# A minibinder against a bacterial acyl-CoA thioester hydrolase

The target was an acyl-CoA thioester hydrolase from Pseudomonadota, a type of enzyme that cleaves acyl-CoA thioesters. The binding site comprised a β-strand and a neighbouring helical surface. None of the binders was made or assayed, so all structures and effects on binding are computed predictions.

Target sequence: METLKAVAHPWLCDAMGHMNVRFYTAFFDDASSFFVGGLGGGVDQLADAHLGWADVRHVVEFREEIRSGGLLRVCTRVIKVGRTSLTFQHELTGPCGNLHATMEVVSVMFDLEKRQAVPLPDTIRTAAEHLLSQQVD

Starting binder, 63 residues: GKRLKKATAELKVDDDGNLFVKYTFEVLDSDAPNPDEPEIVVINAPPPFTAQSFGDAMDQALQ

Predicted starting complex, target first:
């Protein structure tokens, strides 16, 4: 699932013309918001239920440097659907499909009033499980 | 020079019950005796996970 398109703007890059890796996580954070929003779990979609996502783990692997001006895309896949958590992975690629970096996210559905983890809402669980069933590797 | 191979951020609870983020960086250094063997650097930071917090921790780890 494509979750972001971006540009490696020159002001994000060092003097060698390579994007500072600190901005990779900013792109991945945007992609996460689009991904969970597409499952019915965006901020506005959860507001009336007083629910939110709490990220508990990020794993970023760095592969190939991004050149200034490069066109970028993020594709996201479901890895695991837990009782209270969702695990998903982003891949940041260039125009030829070359892999720049990956980020695996573990996020927990959180009751903002009770300040505790709660089961994924059924609509979100069903959407995530549907995506998982379609991702035959 | 130094570059990141991998970065892990984890939400943790300290002994006093306070939340913090544990960043674990795997750093490669082309000038090191074993350039293919990463150095592990751990930086603790306040929550939440943010691009700014990651960047600050990364800068500290690459010093």
């Amino acid at each position: 699932m494509e979750t972001l398109k971006a540009v490696a703007h020159p002001w994000l890059c060092d003097a060698m013309g390579h994007m500072n890796v600190r901005f990779y996580t900013a792109f991945f954070d945007d992609a996460s918001s689009f991904f969970v929003g597409g499952l019915g779990g965006g901020v506005d979609q959860l507001a009336d239920a007083h629910l939110g996502w709490a990220d508990v783990r990020h794993v970023v692997e760095f592969r190939e440097e991004i050149r200034s001006g490069g066109l970028l895309r993020v594709c996201t896949r479901v890895i695991k659907v837990g009782r209270t958590s969702l695990t998903f992975q982003h891949e940041l690629t260039g125009p030829c499909g070359n892999l720049h970096a990956t980020m695996e996210v573990v996020s927990v559905m959180f009751d903002l009033e009770k300040r505790q983890a709660v089961p994924l809402p059924d609509t979100i669980r069903t959407a995530a499980e549907h995506l998982l069933s379609q991702q035959v590797d | 020079g130094k570059r990141l191979k991998k970065a892990t951020a984890e939400l943790k609870v300290d002994d006093d019950g306070n939340l913090f983020v544990k960043y674990t960086f795997e750093v490669l250094d082309s000038d090191a005796p074993n350039p293919d063997e990463p150095e592990i650097v751990v930086i603790n930071a306040p929550p939440p996970f943010t691009a700014q917090s990651f960047g600050d921790a990364m800068d500290q780890a690459l010093q």

The binder's first strand paired through its backbone with the target strand running from Asp55 to Phe62. Binder Phe49, in a loop, lay along one end of that target strand, while the binder helix faced target Val21, Arg22, Thr25 and Ala26. Each candidate was built from, and compared with, the best design so far, called the parent.

## The paired strand and the helix face

Candidate 1, p.Leu11Tyr + p.Phe54Tyr, had lower predicted affinity than the parent. On the binder strand, Tyr11 kept the leucine's backbone hydrogen bond and side-chain contact with target Val56. In the helix, Phe54 had rested against target Arg22 and Thr25, whereas Tyr54 met Thr25, His58 and Val60. Burying a hydroxyl without a partner may have been costly, but either tyrosine could have been responsible.

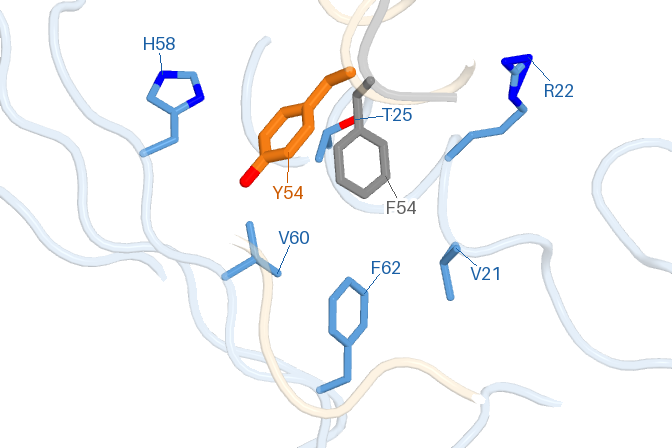
The p.Phe54Tyr site near target Arg22, Thr25, His58 and Val60, with the old side chain gray, the new one orange and target residues blue. These views use one predicted model apiece and draw its polar contacts as dashes; a bond that most other predictions lack is treated as absent in the text.

In candidate 2, p.Phe54Thr + p.Gly55Gln was predicted to be neutral. The small Thr54 only grazed target Thr25, giving up the ring's packing. Gln55, however, lay against target Arg22, which glycine had hardly reached, and hydrogen-bonded to its backbone and to Thr25. The new polar contacts may have offset the lost ring.

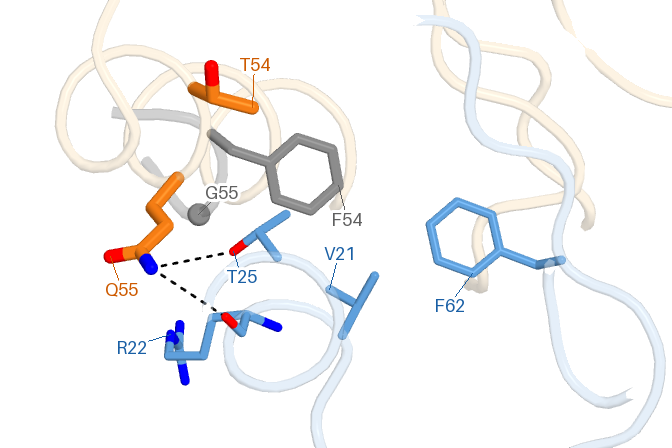
The p.Phe54Thr + p.Gly55Gln sites with target Val21, Arg22, Thr25 and Phe62.

Candidate 3 carried p.Ala9Ile + p.Asp56Ala and left predicted affinity about the same. Binder Ile9 retained the backbone hydrogen bond to target His58 and added side-chain packing there. In the binder helix, Ala56 lost the aspartate's marginal contact with target Arg22. Both effects may have been small, or they may have cancelled.

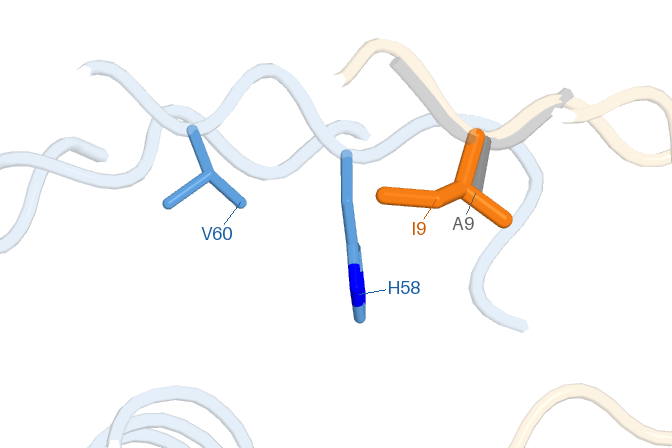
The p.Ala9Ile site beside target His58 and Val60.

## The loop and the strand side chains

Predicted affinity decreased with candidate 4, p.Phe49Arg + p.Met58Trp. Binder Phe49 had covered target Asp55, Val56, Arg57 and His58, but Arg49 made no lasting contact. A flexible cation was probably a poor substitute for a flat hydrophobic ring, especially near target Arg57. In the helix, Trp58 kept the methionine's contact with target Val21 but lost Arg22.

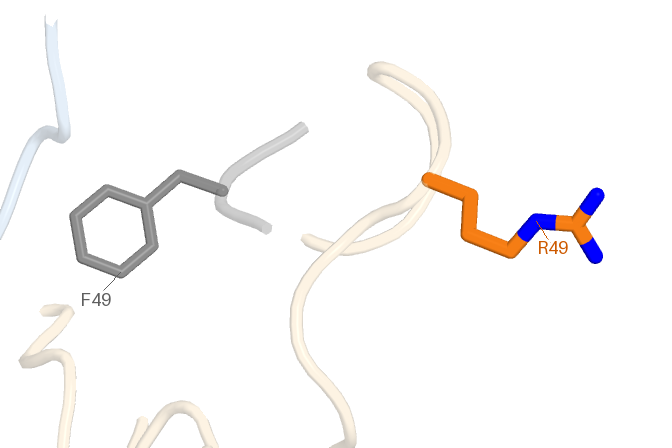
The p.Phe49Arg site, with the old binder superimposed on the new pose and no target residue near enough to be drawn.

Candidate 5, p.Leu4Val + p.Leu11Ile, was predicted to bind about as well as the parent. Binder Val4 still touched target Phe62, and Ile11 preserved both the backbone bond and the packing at target Val56. Both replacements were aliphatic and β-branched, a shape that generally suits strands.

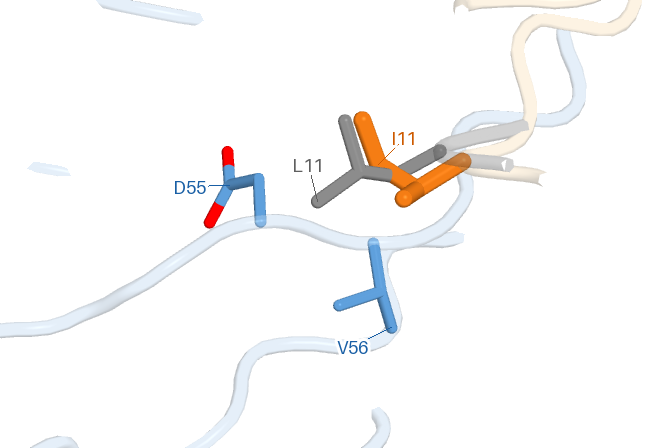
The p.Leu11Ile site with target Asp55 and Val56.

The pair in candidate 6, p.Leu11Phe + p.Phe54Tyr, was predicted to be deleterious. Binder Phe11 kept the leucine's contacts with target Val56, although binder Phe49 lost its own contact with that valine, perhaps through crowding. Tyr54 again exchanged target Arg22 for His58 and Val60. Since this repeated the pairing of an aromatic residue 11 with Tyr54, the two effects remained inseparable.

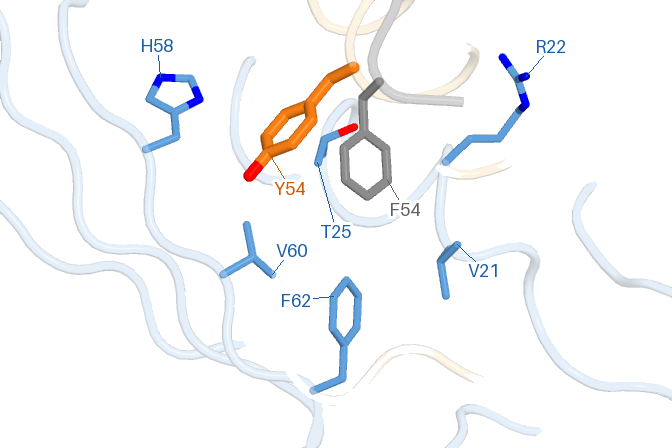
The p.Phe54Tyr site among target Arg22, Thr25, His58 and Val60.

For candidate 7, p.Ala7Phe + p.Phe49Thr, predicted affinity was lower. Binder Phe7 kept its backbone bond to target Val60 and extended the alanine's contact with Phe62 to Thr25 and Val60. Thr49, meanwhile, no longer engaged the target. Any gain from the new ring apparently failed to cover the loss in the loop.

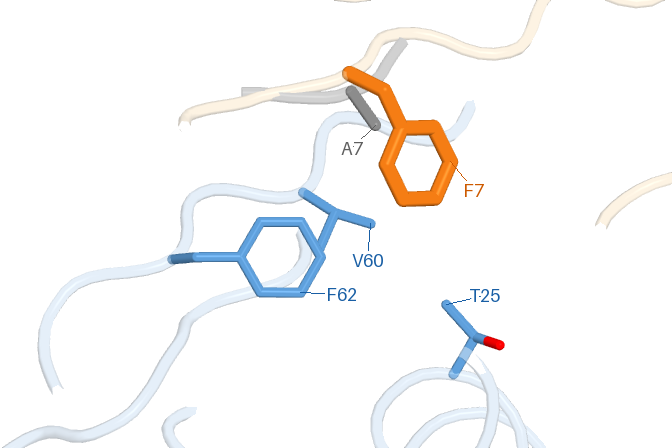
The p.Ala7Phe site facing target Thr25, Val60 and Phe62.

Candidate 8 combined p.Glu10Arg + p.Met58Phe, with little change in predicted affinity. Binder Glu10 had formed a salt bridge with target Arg57; Arg10 still lay against that residue but brought like charges together. Binder Phe58 touched target Val21 and lost Arg22, while binder Leu4 and Phe54 also reached Val21. That extra hydrophobic contact may have balanced the charge reversal. After these candidates, the starting design was still the parent.

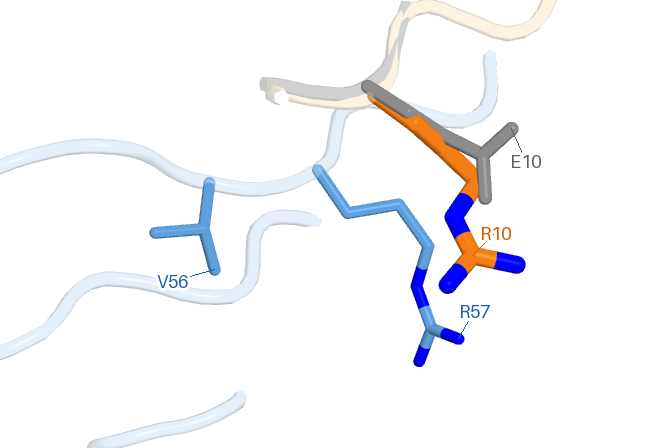
The p.Glu10Arg site next to target Val56 and Arg57.

## The strand surface and the Arg22 patch

Predicted affinity increased with candidate 9, p.Thr8Val + p.Gln52Glu. Binder Thr8 had only brushed the target strand, whereas Val8, similar in shape but nonpolar, settled against target Val59. In the helix, Gln52 had made no consistent contact, and Glu52 came just within reach of target Arg22. Binder Ala51 also gained contacts with target Thr25 and Asp29, and Phe54 with His58. Better hydrophobic matching and charge attraction were both plausible causes. This candidate became the parent.

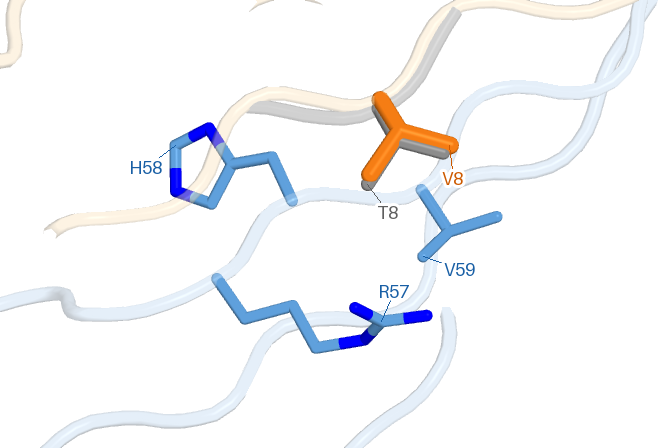
The p.Thr8Val site with target Arg57, His58 and Val59.

Candidate 10, p.Lys5Arg + p.Glu10Arg, lowered predicted affinity. Binder residue 5 kept its backbone hydrogen bond to target Phe62, while Arg10 again gave up the salt bridge to target Arg57. That loss was the most visible explanation, but the same mutation had been tolerated in candidate 8, so its cost may have depended on the accompanying changes.

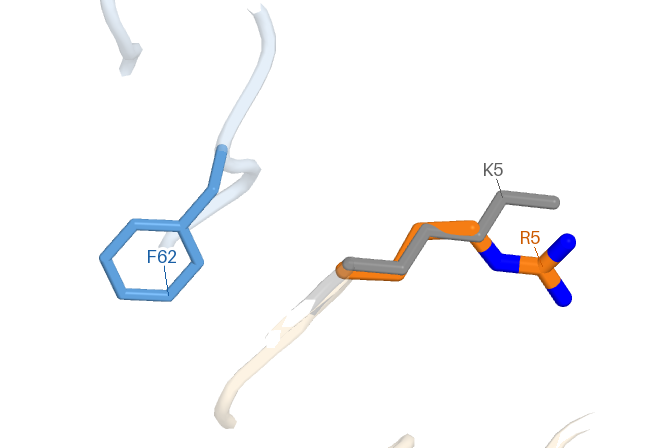
The p.Lys5Arg site opposite target Phe62.

With p.Ser53Ala + p.Asp59Glu, candidate 11 had higher predicted affinity. Binder Glu59 retained the aspartate's salt bridge to target Arg22 and, being one methylene longer, also hydrogen-bonded to target Asn20. Binder Leu62 gained contact with target Val21. Neither serine nor alanine at position 53 engaged the target, though alanine may have stabilized the binder helix. Both mutations were carried forward in the new parent.

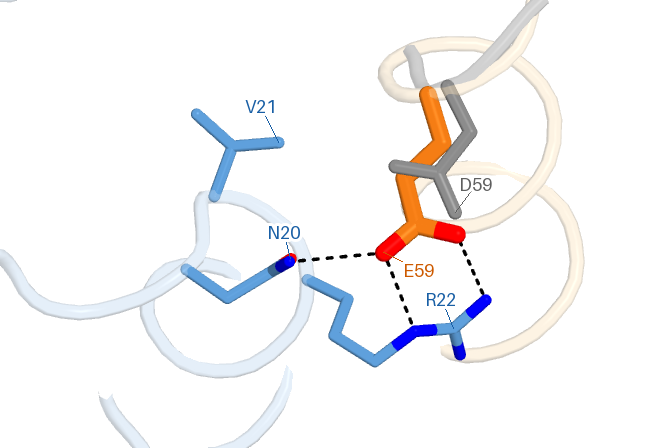
The p.Asp59Glu site with target Asn20, Val21 and Arg22.

In candidate 12, p.Phe54Tyr + p.Gly55Ala decreased predicted affinity. In this parent, binder Phe54 already contacted target Thr25, His58 and Val60, and tyrosine did the same. Ala55 pressed against target Arg22, which glycine had only skimmed, and binder Glu59 lost its hydrogen bond to target Asn20. The added methyl may have disturbed the helix's seating. Tyr54 was also suspect, having now accompanied lower predicted affinity with three different partners, though never tested alone.

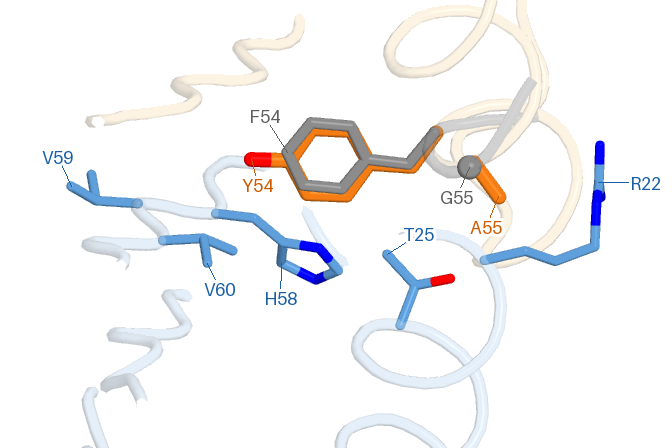
The p.Phe54Tyr + p.Gly55Ala sites near target Arg22, Thr25, His58 and Val60.

## The loop and its flanking contacts

Candidate 13, p.Phe49Tyr + p.Leu62Phe, was predicted to be strongly deleterious. Binder Tyr49 stayed against target Asp55 and His58 and hydrogen-bonded to the histidine, but lost Val56 and Arg57. Near the binder's C-terminus, the new phenylalanine scarcely reached target Val21, where leucine had fitted. The added hydrogen bond apparently could not make up for poorer packing at two sites.

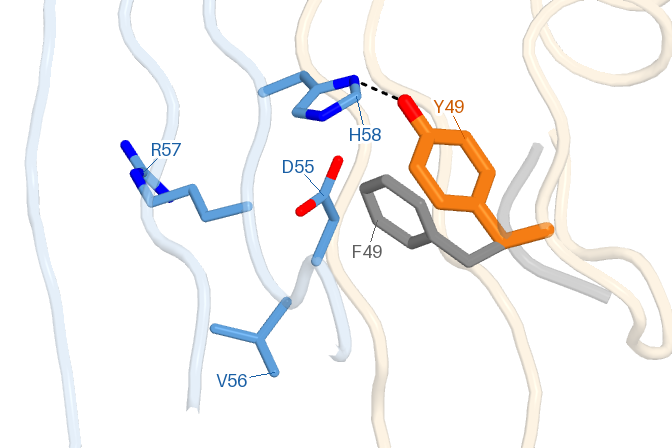
The p.Phe49Tyr site along target Asp55, Val56, Arg57 and His58.

Lower predicted affinity followed p.Leu4Phe + p.Val8His in candidate 14. Binder Phe4 touched target Val21 and Phe62 as leucine had, but binder Met58 lost target Phe62 and binder Leu62 lost target Val21. The larger ring may have displaced these helix residues. Binder His8 added target Arg57 to the valine's contact with Val59, but was a more polar partner for that nonpolar side chain.

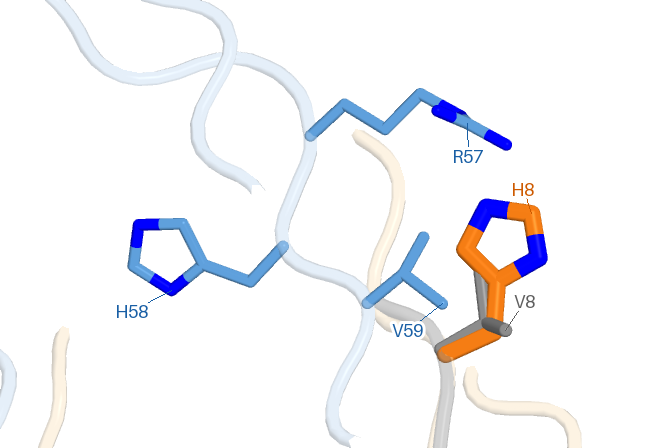
The p.Val8His site with target Arg57, His58 and Val59.

Predicted affinity decreased sharply for candidate 15, p.Leu11Phe + p.Phe49Gln. Binder Phe11 preserved the contacts with target Val56, but the polar Gln49 made none of the ring's contacts. Nearby, binder Ala51 lost its backbone hydrogen bond to target Thr25 and its packing against Thr25 and Asp29. The disruption thus appeared to extend from the loop into the helix.

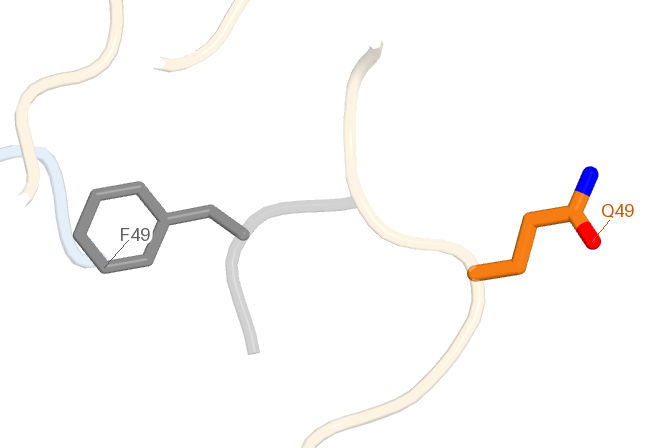
The p.Phe49Gln site, with the old binder overlaid on the new pose and no target residue within drawing range.

Candidate 16, p.Leu11Lys + p.Phe49Gln, was also predicted to be deleterious, though less severely. Gln49 was again out of contact. Binder Lys11 kept the interactions with target Val56 and added a hydrogen bond to the backbone of target Asp55, and binder Ala51 stayed in place. Because this candidate differed from the previous one only at position 11, lysine appeared to suit that position better than phenylalanine when the loop ring was absent.

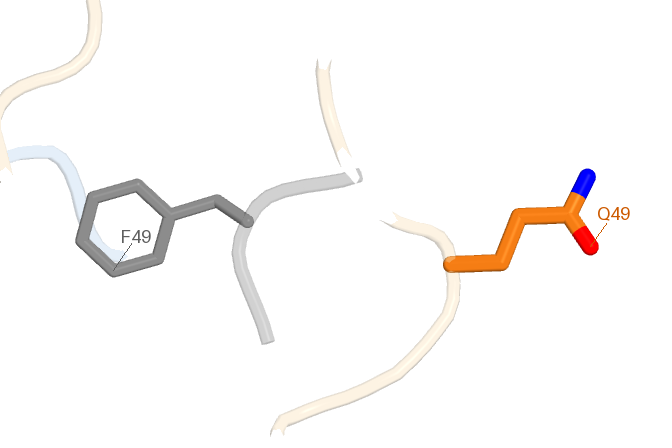
The p.Phe49Gln site, shown by superimposing the old binder on the new pose, with no target residue close enough to include.

In candidate 17, p.Val8Ile + p.Ala51Ser was predicted to be neutral. Binder Ile8 met target Val59 as valine had. Ser51 reproduced the alanine's backbone hydrogen bond to target Thr25 and its contacts with Thr25 and Asp29. Both positions seemed to accept a modest increase in size, and the parent was retained.

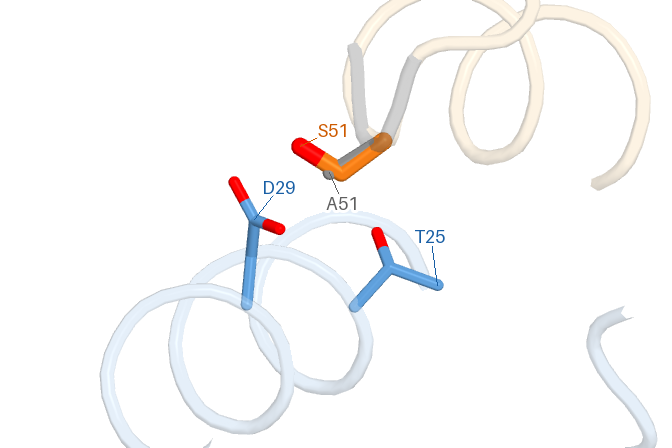
The p.Ala51Ser site against target Thr25 and Asp29.

Candidate 18 introduced p.Leu4Val + p.Val8Tyr, and its predicted affinity was lower. The shorter binder Val4 kept target Phe62 but lost Val21, a contact that leucine had not made in the parent of candidate 5. Binder Tyr8 still touched target Val59, with no additional partner for its ring. Either the shortened reach at position 4 or the loss of a compact, β-branched residue 8 could have accounted for the result.

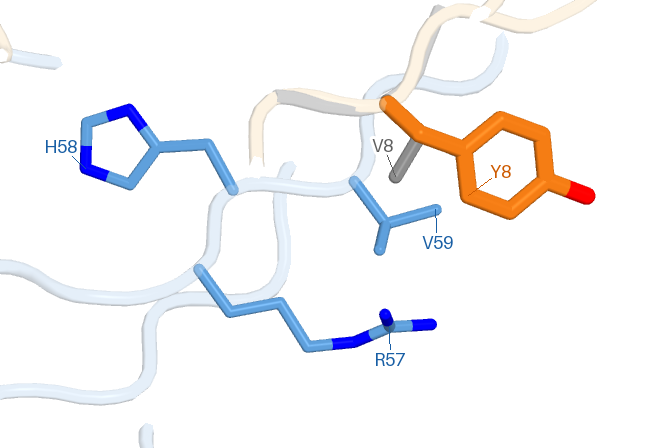
The p.Val8Tyr site over target Arg57, His58 and Val59.

Predicted affinity was essentially unchanged in candidate 19, p.Phe49Leu + p.Glu52Asp. Binder Leu49 lost target Asp55 but still covered Val56, Arg57 and His58, suggesting that hydrophobic bulk mattered more here than aromaticity. Asp52 kept the glutamate's charge and its glancing contact with target Arg22. Neither mutation was carried forward.

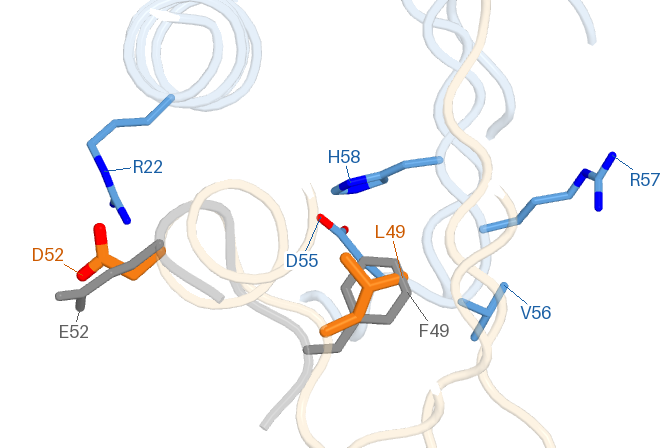
The p.Phe49Leu + p.Glu52Asp sites with target Arg22, Asp55, Val56, Arg57 and His58.

## The whole interface

The best design was candidate 11, which differed from the start by p.Thr8Val + p.Gln52Glu + p.Ser53Ala + p.Asp59Glu. Its predicted affinity was much higher than that of the starting binder, and its interface was modelled with confidence.

Final binder: GKRLKKAVAELKVDDDGNLFVKYTFEVLDSDAPNPDEPEIVVINAPPPFTAEAFGDAMEQALQ

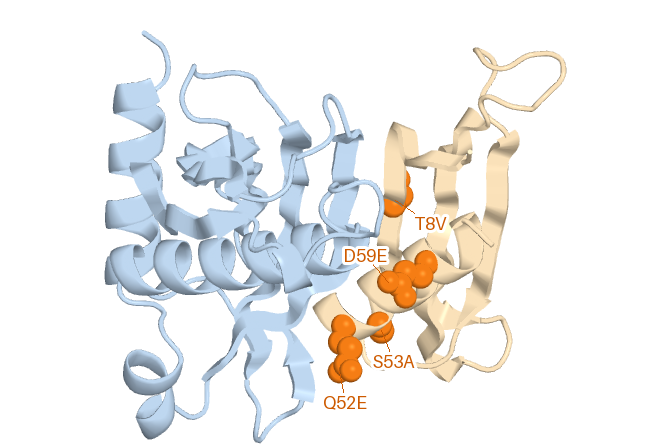
The final complex, with the target pale blue, the binder pale orange and the side chains that differ from the start as orange spheres.

The predictions favored a binder strand whose residues 5, 7, 9 and 11 paired through the backbone with target Phe62, Val60, His58 and Val56. Along it, they favored aliphatic side chains: leucine at position 4, reaching target Val21 and Phe62; valine or isoleucine at 8, against target Val59; and leucine or isoleucine at 11, against target Val56. Glu10 complemented target Arg57, although the evidence for needing it was mixed.

In the loop, the predictions favored phenylalanine or leucine at binder position 49, covering target Val56 to His58. The preferred helix had a small residue 51 against target Thr25 and Asp29, Phe54 against target Thr25, His58 and Val60, and nonpolar Met58 and Leu62 at target Val21. Its acidic residues 52, 56 and 59 faced target Arg22, with Glu59 also reaching Asn20.

The changes to avoid, according to the predictions, were polar or charged residues at binder position 49, including tyrosine, and more tentatively tyrosine at 54 and aromatic rings at 4, 8, 11 and 62. Because every mutation was made as part of a pair, these preferences remained inferences, best supported where a pattern recurred with different partners.